# Minibinder variants against Flavobacterium COQ4

The target was the ubiquinone biosynthesis protein COQ4 from Flavobacterium.

Target sequence: MISIIQQLKTLKVTGGIIWLLEFIHGKNYLTPKLNYLRTLQLGTVGREVAEMLDSKQYRLIPKFENHDLKHIVLEYEMSMKDEIRMQAYLIGNGNFTFPCLIFFSLGTFYPSIWKDLLNEYKQGKTTKSIHFLTLDDCMELKLIDIKNEYGRRKITN

Starting minibinder: SLKKKLEKVSDEFDYQSKKFIKLFEEPVKDEGDKDTKDFIKDLKKIRKKASKYLDDFIDELPDDQ

Modelled complex:
């Protein structure tokens, strides 16, 4: 099981950044909200976010709700490499969020994906901006409708 | 002490983010297209915004903790 916070802990070389994320986080999990998402119909955005988090044994975390949403809509895995790839996509998409600190703090440790990042950026420039989409606004809507509007079109790699 | 710890985090972020952009820019600048140039500009702009966000957060903390 790996959450973004737990993946950062395993790197240890970024200990100050991990401390900051834990400080902002506190231990203030959004357990009631995650429980609500679990009650939604299969195929809704909210239910699919809950299924993804439960499959990885992750928790819903304050200030990362819309980040988790983007994993589902944009179809990025929750590995550290895909986290960094997703941030490059979001930069091209015009979406500047708090998780970008992860991208810039950890980018030097993943040189094997640096050429991917330019391609992700280019793809983000060609798709509708996901910047204003929030979990609260779309959690009860069908995921396929949200992917049709905001999703990446035919990721080839 | 809290503020001092966060100032160290900000210094580490500043160092790592500048290092990333410098090292990343070298192998991709040879591609020469508009999208590559735009990506480098956006990386630098976002790094500055993220650094400012972190510094502003730290400046709002009370000195006594």
């Amino acid at each position: 099981m790996i959450s973004i916070i737990q993946q950062l802990k395993t790197l240890k070389v970024t200990g100050g950044i991990i401390w900051l994320l834990e400080f902002i986080h506190g231990k203030n999990y959004l357990t009631p909200k995650l429980n609500y998402l679990r009650t939604l119909q299969l195929g809704t955005v909210g239910r699919e976010v809950a299924e993804m988090l439960d499959s990885k044994q992750y928790r819903l975390i304050p200030k990362f709700e819309n980040h988790d949403l983007k994993h589902i809509v944009l179809e990025y895995e929750m590995s550290m490499k895909d986290e960094i790839r997703m941030q490059a996509y979001l930069i091209g998409n015009g979406n500047f969020t708090f998780p970008c600190l992860i991208f810039f703090s950890l980018g030097t440790f993943y040189p094997s994906i640096w050429k991917d990042l330019l391609n992700e950026y280019k793809q983000g420039k060609t798709t509708k901006s996901i910047h204003f989409l929030t979990l609260d606004d779309c959690m009860e809507l069908k995921l396929i409708d949200i992917k049709n509007e905001y999703g990446r079109r035919k990721i080839t790699n | 002490s809290l503020k001092k710890k966060l100032e160290k985090v900000s210094d580490e972020f500043d160092y790592q983010s500048k290092k990333f952009i410098k090292l990343f820019e070298e192998p991709v600048k040879d591609e020469g297209d508009k999208d590559t140039k735009d990506f480098i500009k956006d990386l630098k702009k976002i790094r500055k915004k993220a650094s400012k966000y972190l510094d502003d957060f730290i400046d709002e903390l009370p000195d006594d903790q």

Every structure and outcome here came from a computed picture of the interface, and none from an experiment.

## Along the binder's second helix

The first trial, Asp42Thr, lowered predicted affinity relative to the starting design. The binder's Asp42 had rested against target Tyr121 and hydrogen-bonded to it, whereas threonine only grazed that tyrosine and target Ile91. Binder Asp38 picked up a hydrogen bond to Tyr121, but apparently this did not make up the loss. The starting sequence remained the working design.

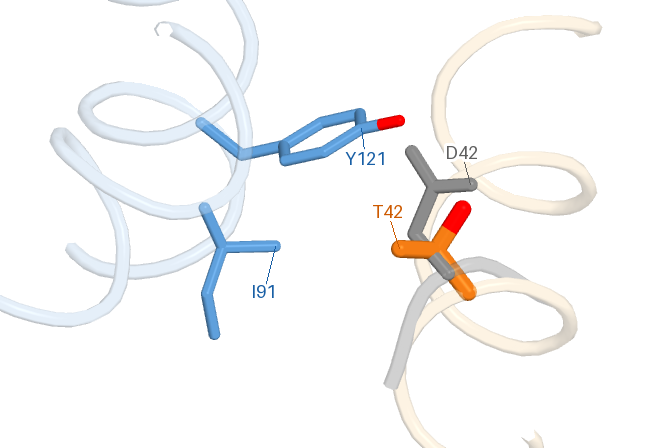
Asp42Thr beside target Ile91 and Tyr121, with the old side chain in gray, the new one in orange and the target's residues in blue. Each close-up shows one of several predicted models, with close polar atoms joined by dashes; a bond that most other predictions lack is treated as absent in the text.

Ile46Gly improved predicted binding and was carried forward. Isoleucine had lain against target Ile91, Phe96 and Phe104, while glycine made only glancing contact with Phe96, Cys100 and Phe104. Binder Tyr53 gained a hydrogen bond to the backbone of target Phe96, and contacts shifted near the start of the first helix. Glycine usually costs both hydrophobic contact and helix stability, so a plausible reading is that removing bulk let the rest of the helix settle better against the target.

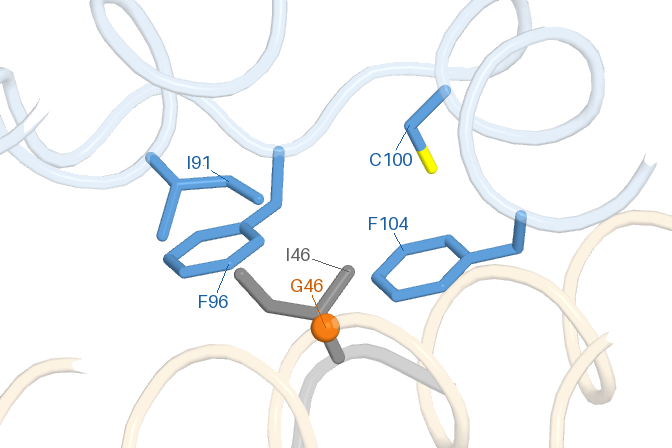
Ile46Gly with target Ile91, Phe96, Cys100 and Phe104.

With Tyr53Trp, predicted binding was essentially unchanged, and tyrosine stayed. Both rings covered target Phe96, Thr97, Phe98 and Cys100, but tryptophan lacked the hydrogen bond to the Phe96 backbone. Its larger surface may have offset that loss.

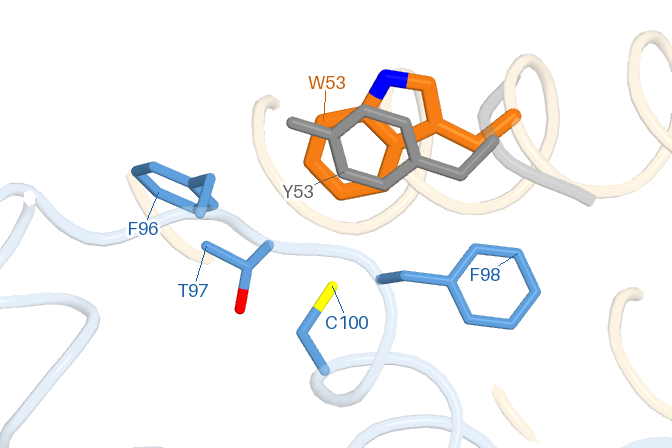
Tyr53Trp with target Phe96, Thr97, Phe98 and Cys100.

Phe57Leu outperformed the working design in silico and was adopted. Near the end of the second helix, phenylalanine had touched target Leu20, Leu21, Ile24, Lys63 and Phe98, and leucine kept just the aliphatic part of that patch. Binder Leu2 and Leu61 moved onto target Phe23, from Leu20 and Ile24 respectively, and binder Asp42 reached target Phe96. The smaller side chain probably fitted this surface more comfortably than a rigid ring.

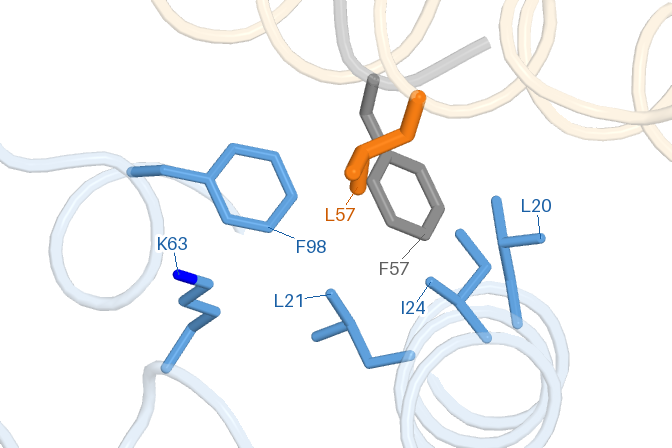
Phe57Leu among target Leu20, Leu21, Ile24, Lys63 and Phe98.

Predicted affinity was far lower with Leu54Thr. The contacts hardly explained so large an effect: leucine had only brushed target Ile17, Leu20 and Phe98, threonine still brushed Phe98, and binder Lys19 came away from target Thr108. A polar, beta-branched residue may have disturbed the binder's own helix or its packing.

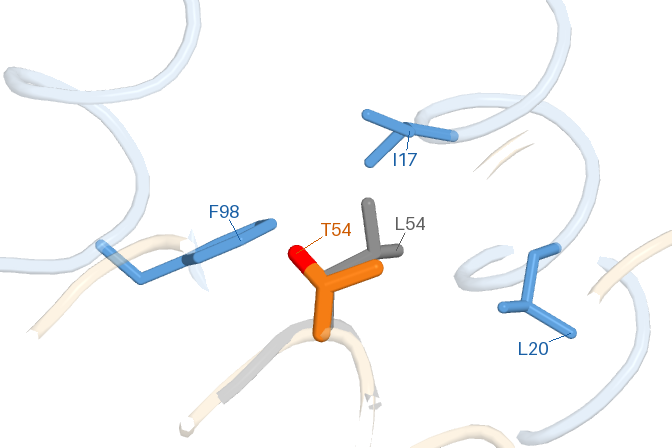
Leu54Thr near target Ile17, Leu20 and Phe98.

One turn back along the helix, Ala50Val was predicted to diminish binding. Valine met target Leu101 just as alanine had. Although binder Lys5 gained target Trp19, binder Asp42 lost target Phe96 and binder Leu57 lost target Leu21 and Ile24. Losses on both sides of the substitution suggested that the added bulk had changed how the helix was seated.

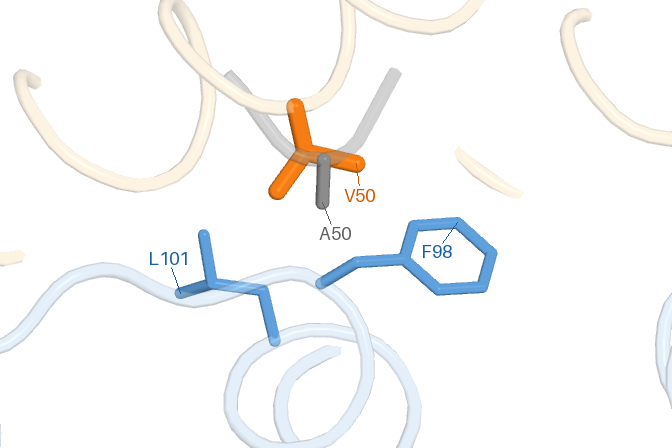
Ala50Val with target Phe98 and Leu101.

Ala50Phe, at the same position, underperformed in silico. The ring extended beyond target Leu101 to Phe98 and Cys100, but the first helix rearranged its contacts: binder Leu6 left target Leu20, binder Val9 moved from target Val13 to Leu20, and binder Glu12 left Val13. Taken with the valine result, this implied that there was little spare room here, and alanine was retained.

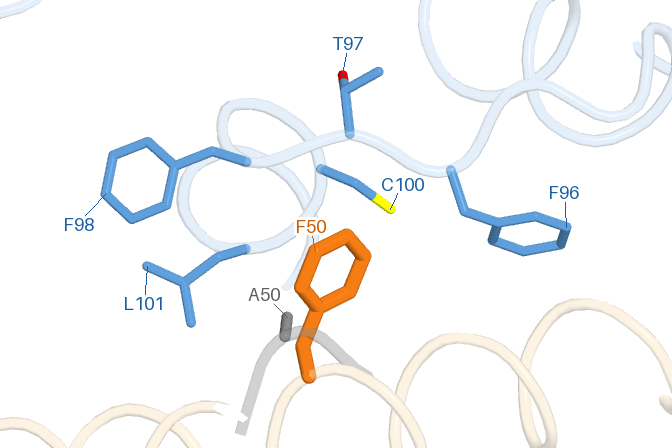
Ala50Phe with target Phe96, Thr97, Phe98, Cys100 and Leu101.

## Around target Trp114 and Tyr121, and the binder's ends

Phe39His sharply reduced predicted binding. Early in the second helix, Phe39 had nestled among target Ala88, Leu117, Leu118 and Tyr121. The histidine variant could not be placed reliably on the target, so its contacts were unknown. A smaller, more polar ring was presumably a poor match for this hydrophobic hollow.

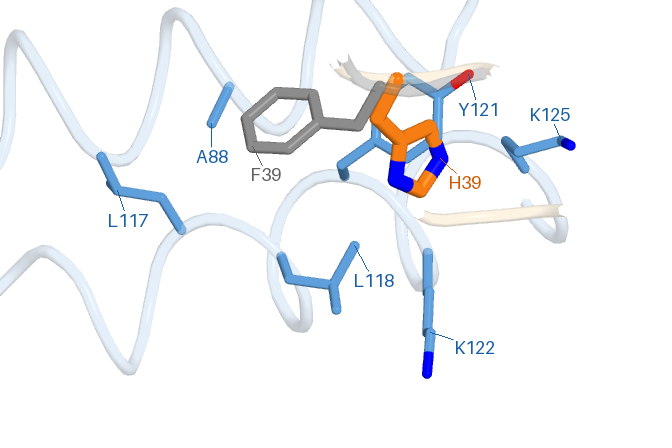
Phe39His laid onto the working design's pose, with target Ala88, Leu117, Leu118 and Tyr121.

The double substitution Phe20Met/Leu57Val gave a much lower predicted affinity. On the first helix, methionine kept the phenylalanine's contacts with target Phe104, Gly107 and Thr108 and added Phe103, but lost Trp114. Valine at 57 held target Leu20 and Ile24 without reaching Leu21, and binder Leu61 came off target Leu20 and Phe23. Packing thinned in two separate regions, and the loss could not be assigned to either substitution alone.

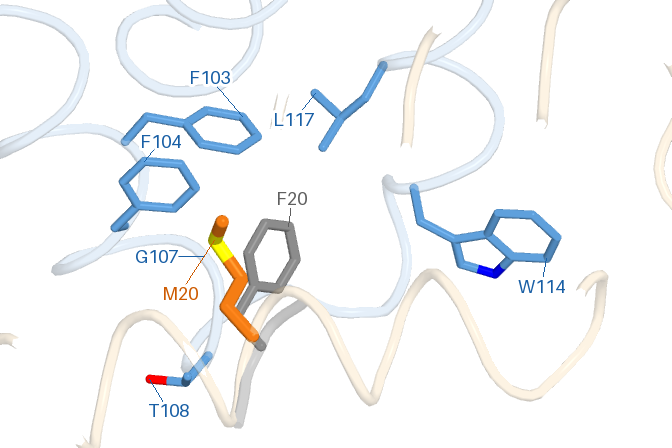
Phe20Met with target Phe103, Phe104, Gly107, Thr108 and Trp114.

Phe24Asn/Asp38Pro underperformed the working design in silico. Asparagine at 24 kept target Trp114 but lost Leu117, and binder Leu23 also left Trp114. Proline at 38 gave up the salt bridge to target Lys125 and only skimmed Tyr121. New contacts, from binder Asp33 to target Leu118 and Lys122 and from binder Phe39 to target Trp114, did not compensate. The missing ring, the missing charge and proline's effect on the helix were all possible causes.

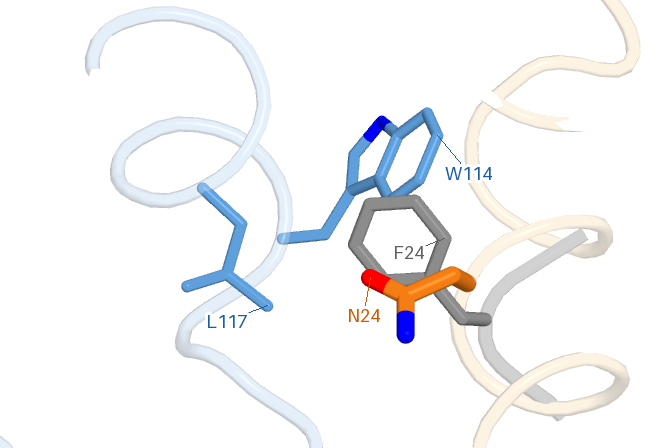
Phe24Asn beside target Trp114 and Leu117.

Leu2Ala/Pro27Phe was predicted to boost binding, and both substitutions entered the working design. At the binder's N-terminus, leucine had covered target Trp19 and Phe23, while alanine scarcely reached Trp19. At the other end of that helix, proline had made no consistent contact, and phenylalanine now lay against target Trp114 and Lys115. Binder Asp42 lost target Phe96. The new aromatic packing, perhaps with a more regular helix, was an attractive explanation, but neither substitution was tested alone.

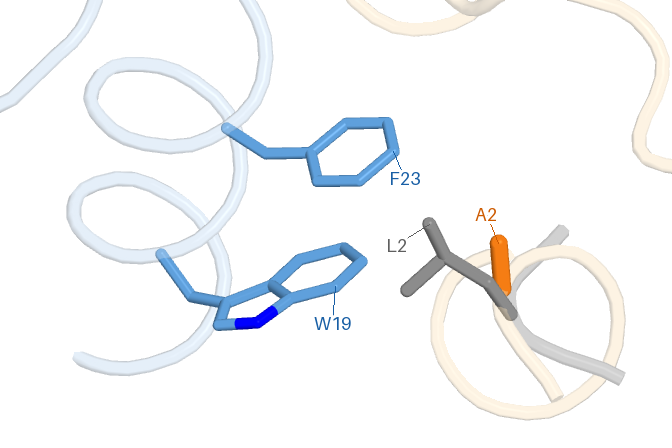
Leu2Ala beside target Trp19 and Phe23.

## The central hydrophobic face and its margins

Predicted binding was reduced by Lys5Trp/Tyr53Phe. Tryptophan at 5 reached target Gly16, where lysine had had no stable partner. Without its hydroxyl, residue 53 lost the hydrogen bond to target Phe96, left Phe96, Thr97 and Cys100, and lay against Lys63, Phe98 and Leu101. Binder Asp42 and Lys45 gained contacts around target Phe96, while binder Glu12 and Phe13 lost target Val13. Since Tyr53Trp had shed the same hydrogen bond without penalty, the displaced ring or the bulk at position 5 seemed a likelier cause.

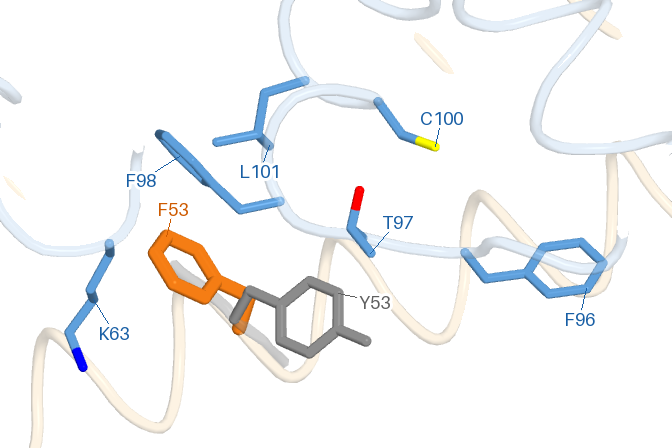
Tyr53Phe with target Lys63, Phe96, Thr97, Phe98, Cys100 and Leu101.

Leu43Met left predicted affinity about where it was and was not kept. Leucine, on the second helix, had touched target Phe103 and Phe104, and methionine touched only Phe104. Binder Phe13 exchanged target Val13 and Leu101 for Ile102 and Ser105, and binder Phe39 gained target Ala88. This looked like an even trade between side chains of similar size and character.

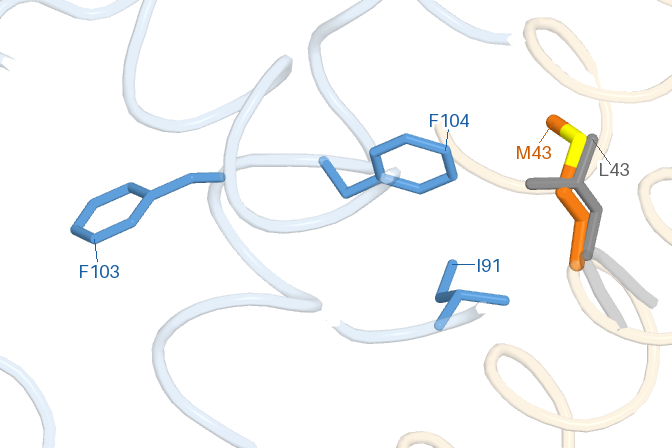
Leu43Met with target Ile91, Phe103 and Phe104.

Leu57Met made no appreciable difference to predicted binding, so leucine remained. Methionine retained target Leu20, Leu21 and Phe98 and swapped Ile24 for Lys63. Binder Tyr53 lost its packing against target Phe96 and Cys100, while binder Asp42 gained Phe96. A flexible hydrophobic chain of roughly leucine's size appeared to serve equally well.

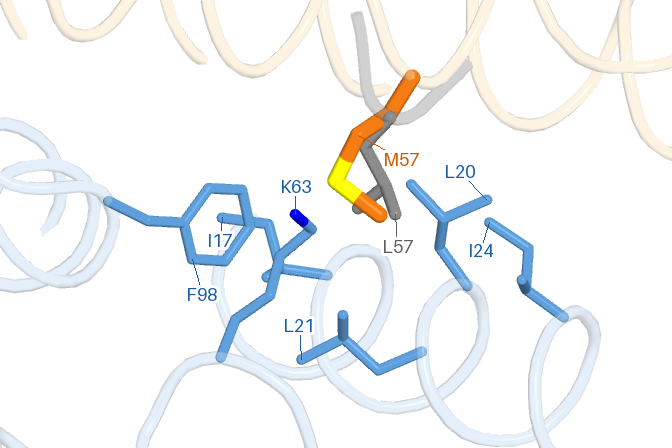
Leu57Met among target Leu20, Leu21, Ile24, Lys63 and Phe98.

The Lys19Arg variant performed on a par with the working design in silico. Lysine, on the first helix, had leaned on target Thr108, and arginine touched it more lightly. The positive charge was preserved and the contact was probably a minor one. Lysine was kept.

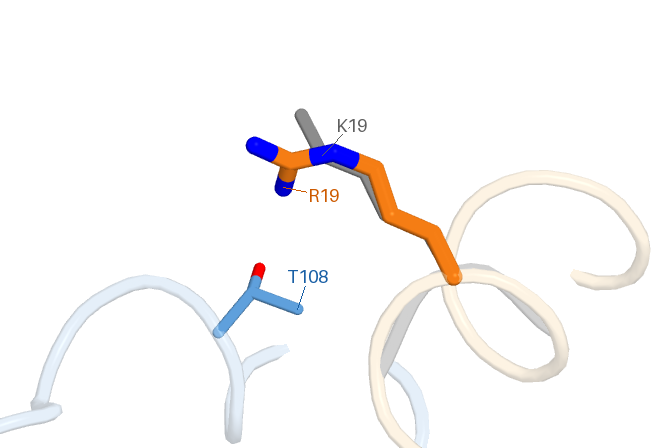
Lys19Arg beside target Thr108.

With Asp42Leu, predicted affinity held roughly steady, and aspartate stayed. Leucine could not hydrogen-bond to target Tyr121, but it still pressed against that ring and added Ile91 and Phe96. Binder Thr36 gained target Leu118, whereas binder Asp38 lost its packing against target Tyr121 and its salt bridge to Lys125, and binder Tyr53 lost packing against target Phe96. Hydrophobic contact seemed able to replace the polar interactions here, while the earlier threonine had supplied little of either.

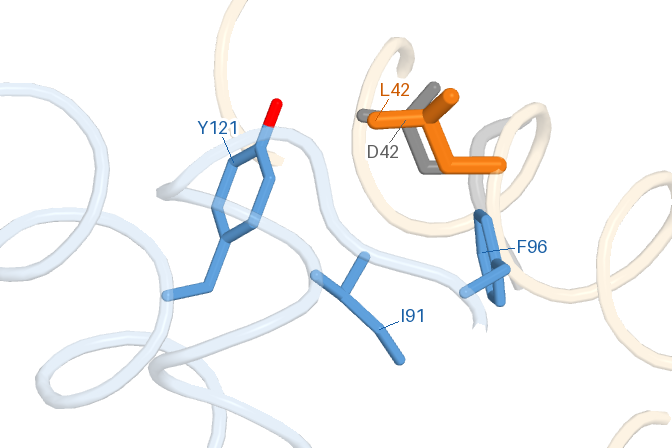
Asp42Leu with target Ile91, Phe96 and Tyr121.

Ser17Trp/Phe39Glu was predicted to diminish binding severely. Binder Ser17 had sat against target Phe104, and binder Phe39 against target Leu117, Leu118 and Tyr121, but no trustworthy arrangement emerged for the variant. Burying a carboxylate among leucines would be costly, in keeping with the histidine result at 39. Tryptophan could also have crowded the space that serine had occupied, and the trial did not separate the two.

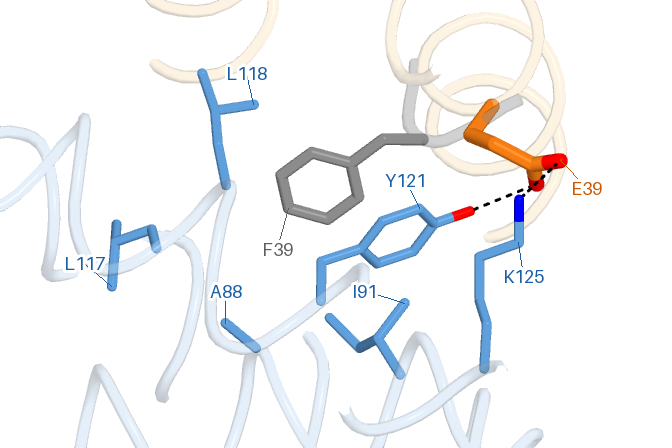
Phe39Glu with target Ala88, Ile91, Leu117, Leu118 and Tyr121.

For Phe24Leu/Leu43Tyr, predicted affinity was lower. Leucine at 24 kept target Trp114 but lost Leu117, as asparagine had. Tyrosine at 43 kept target Phe104 and exchanged Phe103 for Ile91 and Leu101. The binder as a whole shifted, with its Phe13 leaving target Val13 and Phe104 for Ile102, and its Phe20 reaching target Ser105 and Leu117. The larger residue at 43 may have forced this movement, though the smaller one at 24 could have contributed.

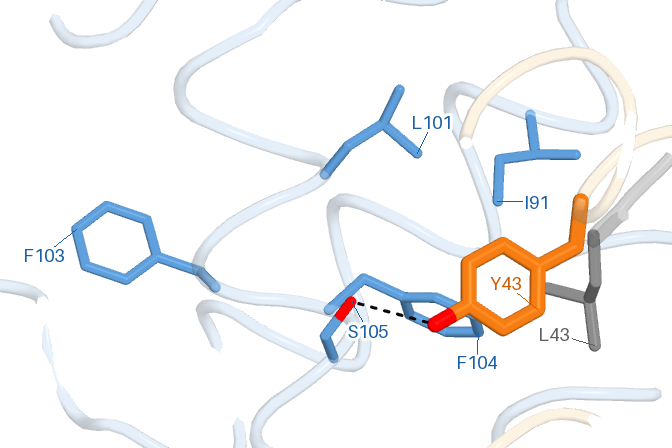
Leu43Tyr with target Ile91, Leu101, Phe103 and Phe104.

Gly46Leu/Leu54Tyr reduced predicted binding. Leucine at 46 made fuller contact than glycine, meeting target Ile91, Phe96 and Leu101. Tyrosine at 54 lost the leucine's contact with target Leu101 and only grazed Ile17 and Ile102. The binder's second helix gained contacts at Thr36, Phe39 and Asp42, while its first helix lost some at Glu12, Phe13 and Ser17. That pattern fitted the idea that bulk at 46 altered the binder's seating, although position 54 had also proved sensitive on its own.

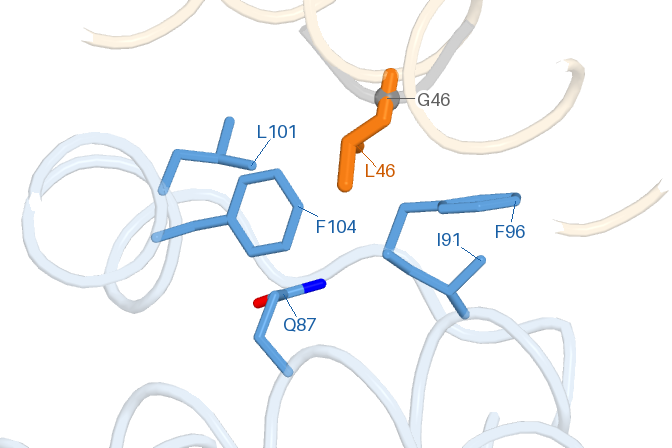
Gly46Leu with target Gln87, Ile91, Phe96, Leu101 and Phe104.

## The whole interface

The best design carried Leu2Ala/Pro27Phe/Ile46Gly/Phe57Leu. Its predicted affinity was far higher than that of the starting design, and its interface was modelled with confidence.

Final minibinder: SAKKKLEKVSDEFDYQSKKFIKLFEEFVKDEGDKDTKDFIKDLKKGRKKASKYLDDLIDELPDDQ

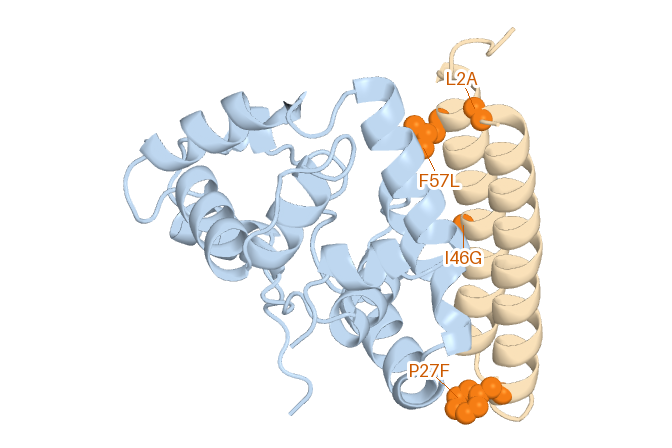
The final complex, with the target in pale blue, the binder in pale orange and the side chains that differ from the start as orange spheres.

The predictions favored two helices laid across a largely hydrophobic target surface. Binder Phe39, against target Leu117, Leu118 and Tyr121, was the clearest anchor. On the first helix, Phe13, Phe20, Phe24 and Phe27 formed an aromatic stripe running from target Leu101 and Phe104 to Trp114, although position 13 was never varied and the others changed only in double substitutions. At the edge, binder Asp33, Asp35 and Asp38 paired with target Lys122 and Lys125.

Along the second helix, the predictions favored side chains matched to the available room: glycine at 46, alanine at 50, leucine at 54, and leucine or methionine at 43 and 57. Position 53 accepted tyrosine or tryptophan spread over the target's surface from Phe96 to Cys100. Position 42 accepted either an aspartate hydrogen-bonded to target Tyr121 or a leucine packed against it.

The changes to avoid, on this computed evidence, were polar or charged residues at 39, threonine at 42 or 54, and extra bulk at 46 or 50, where larger side chains could add local contacts and still leave predicted binding weaker.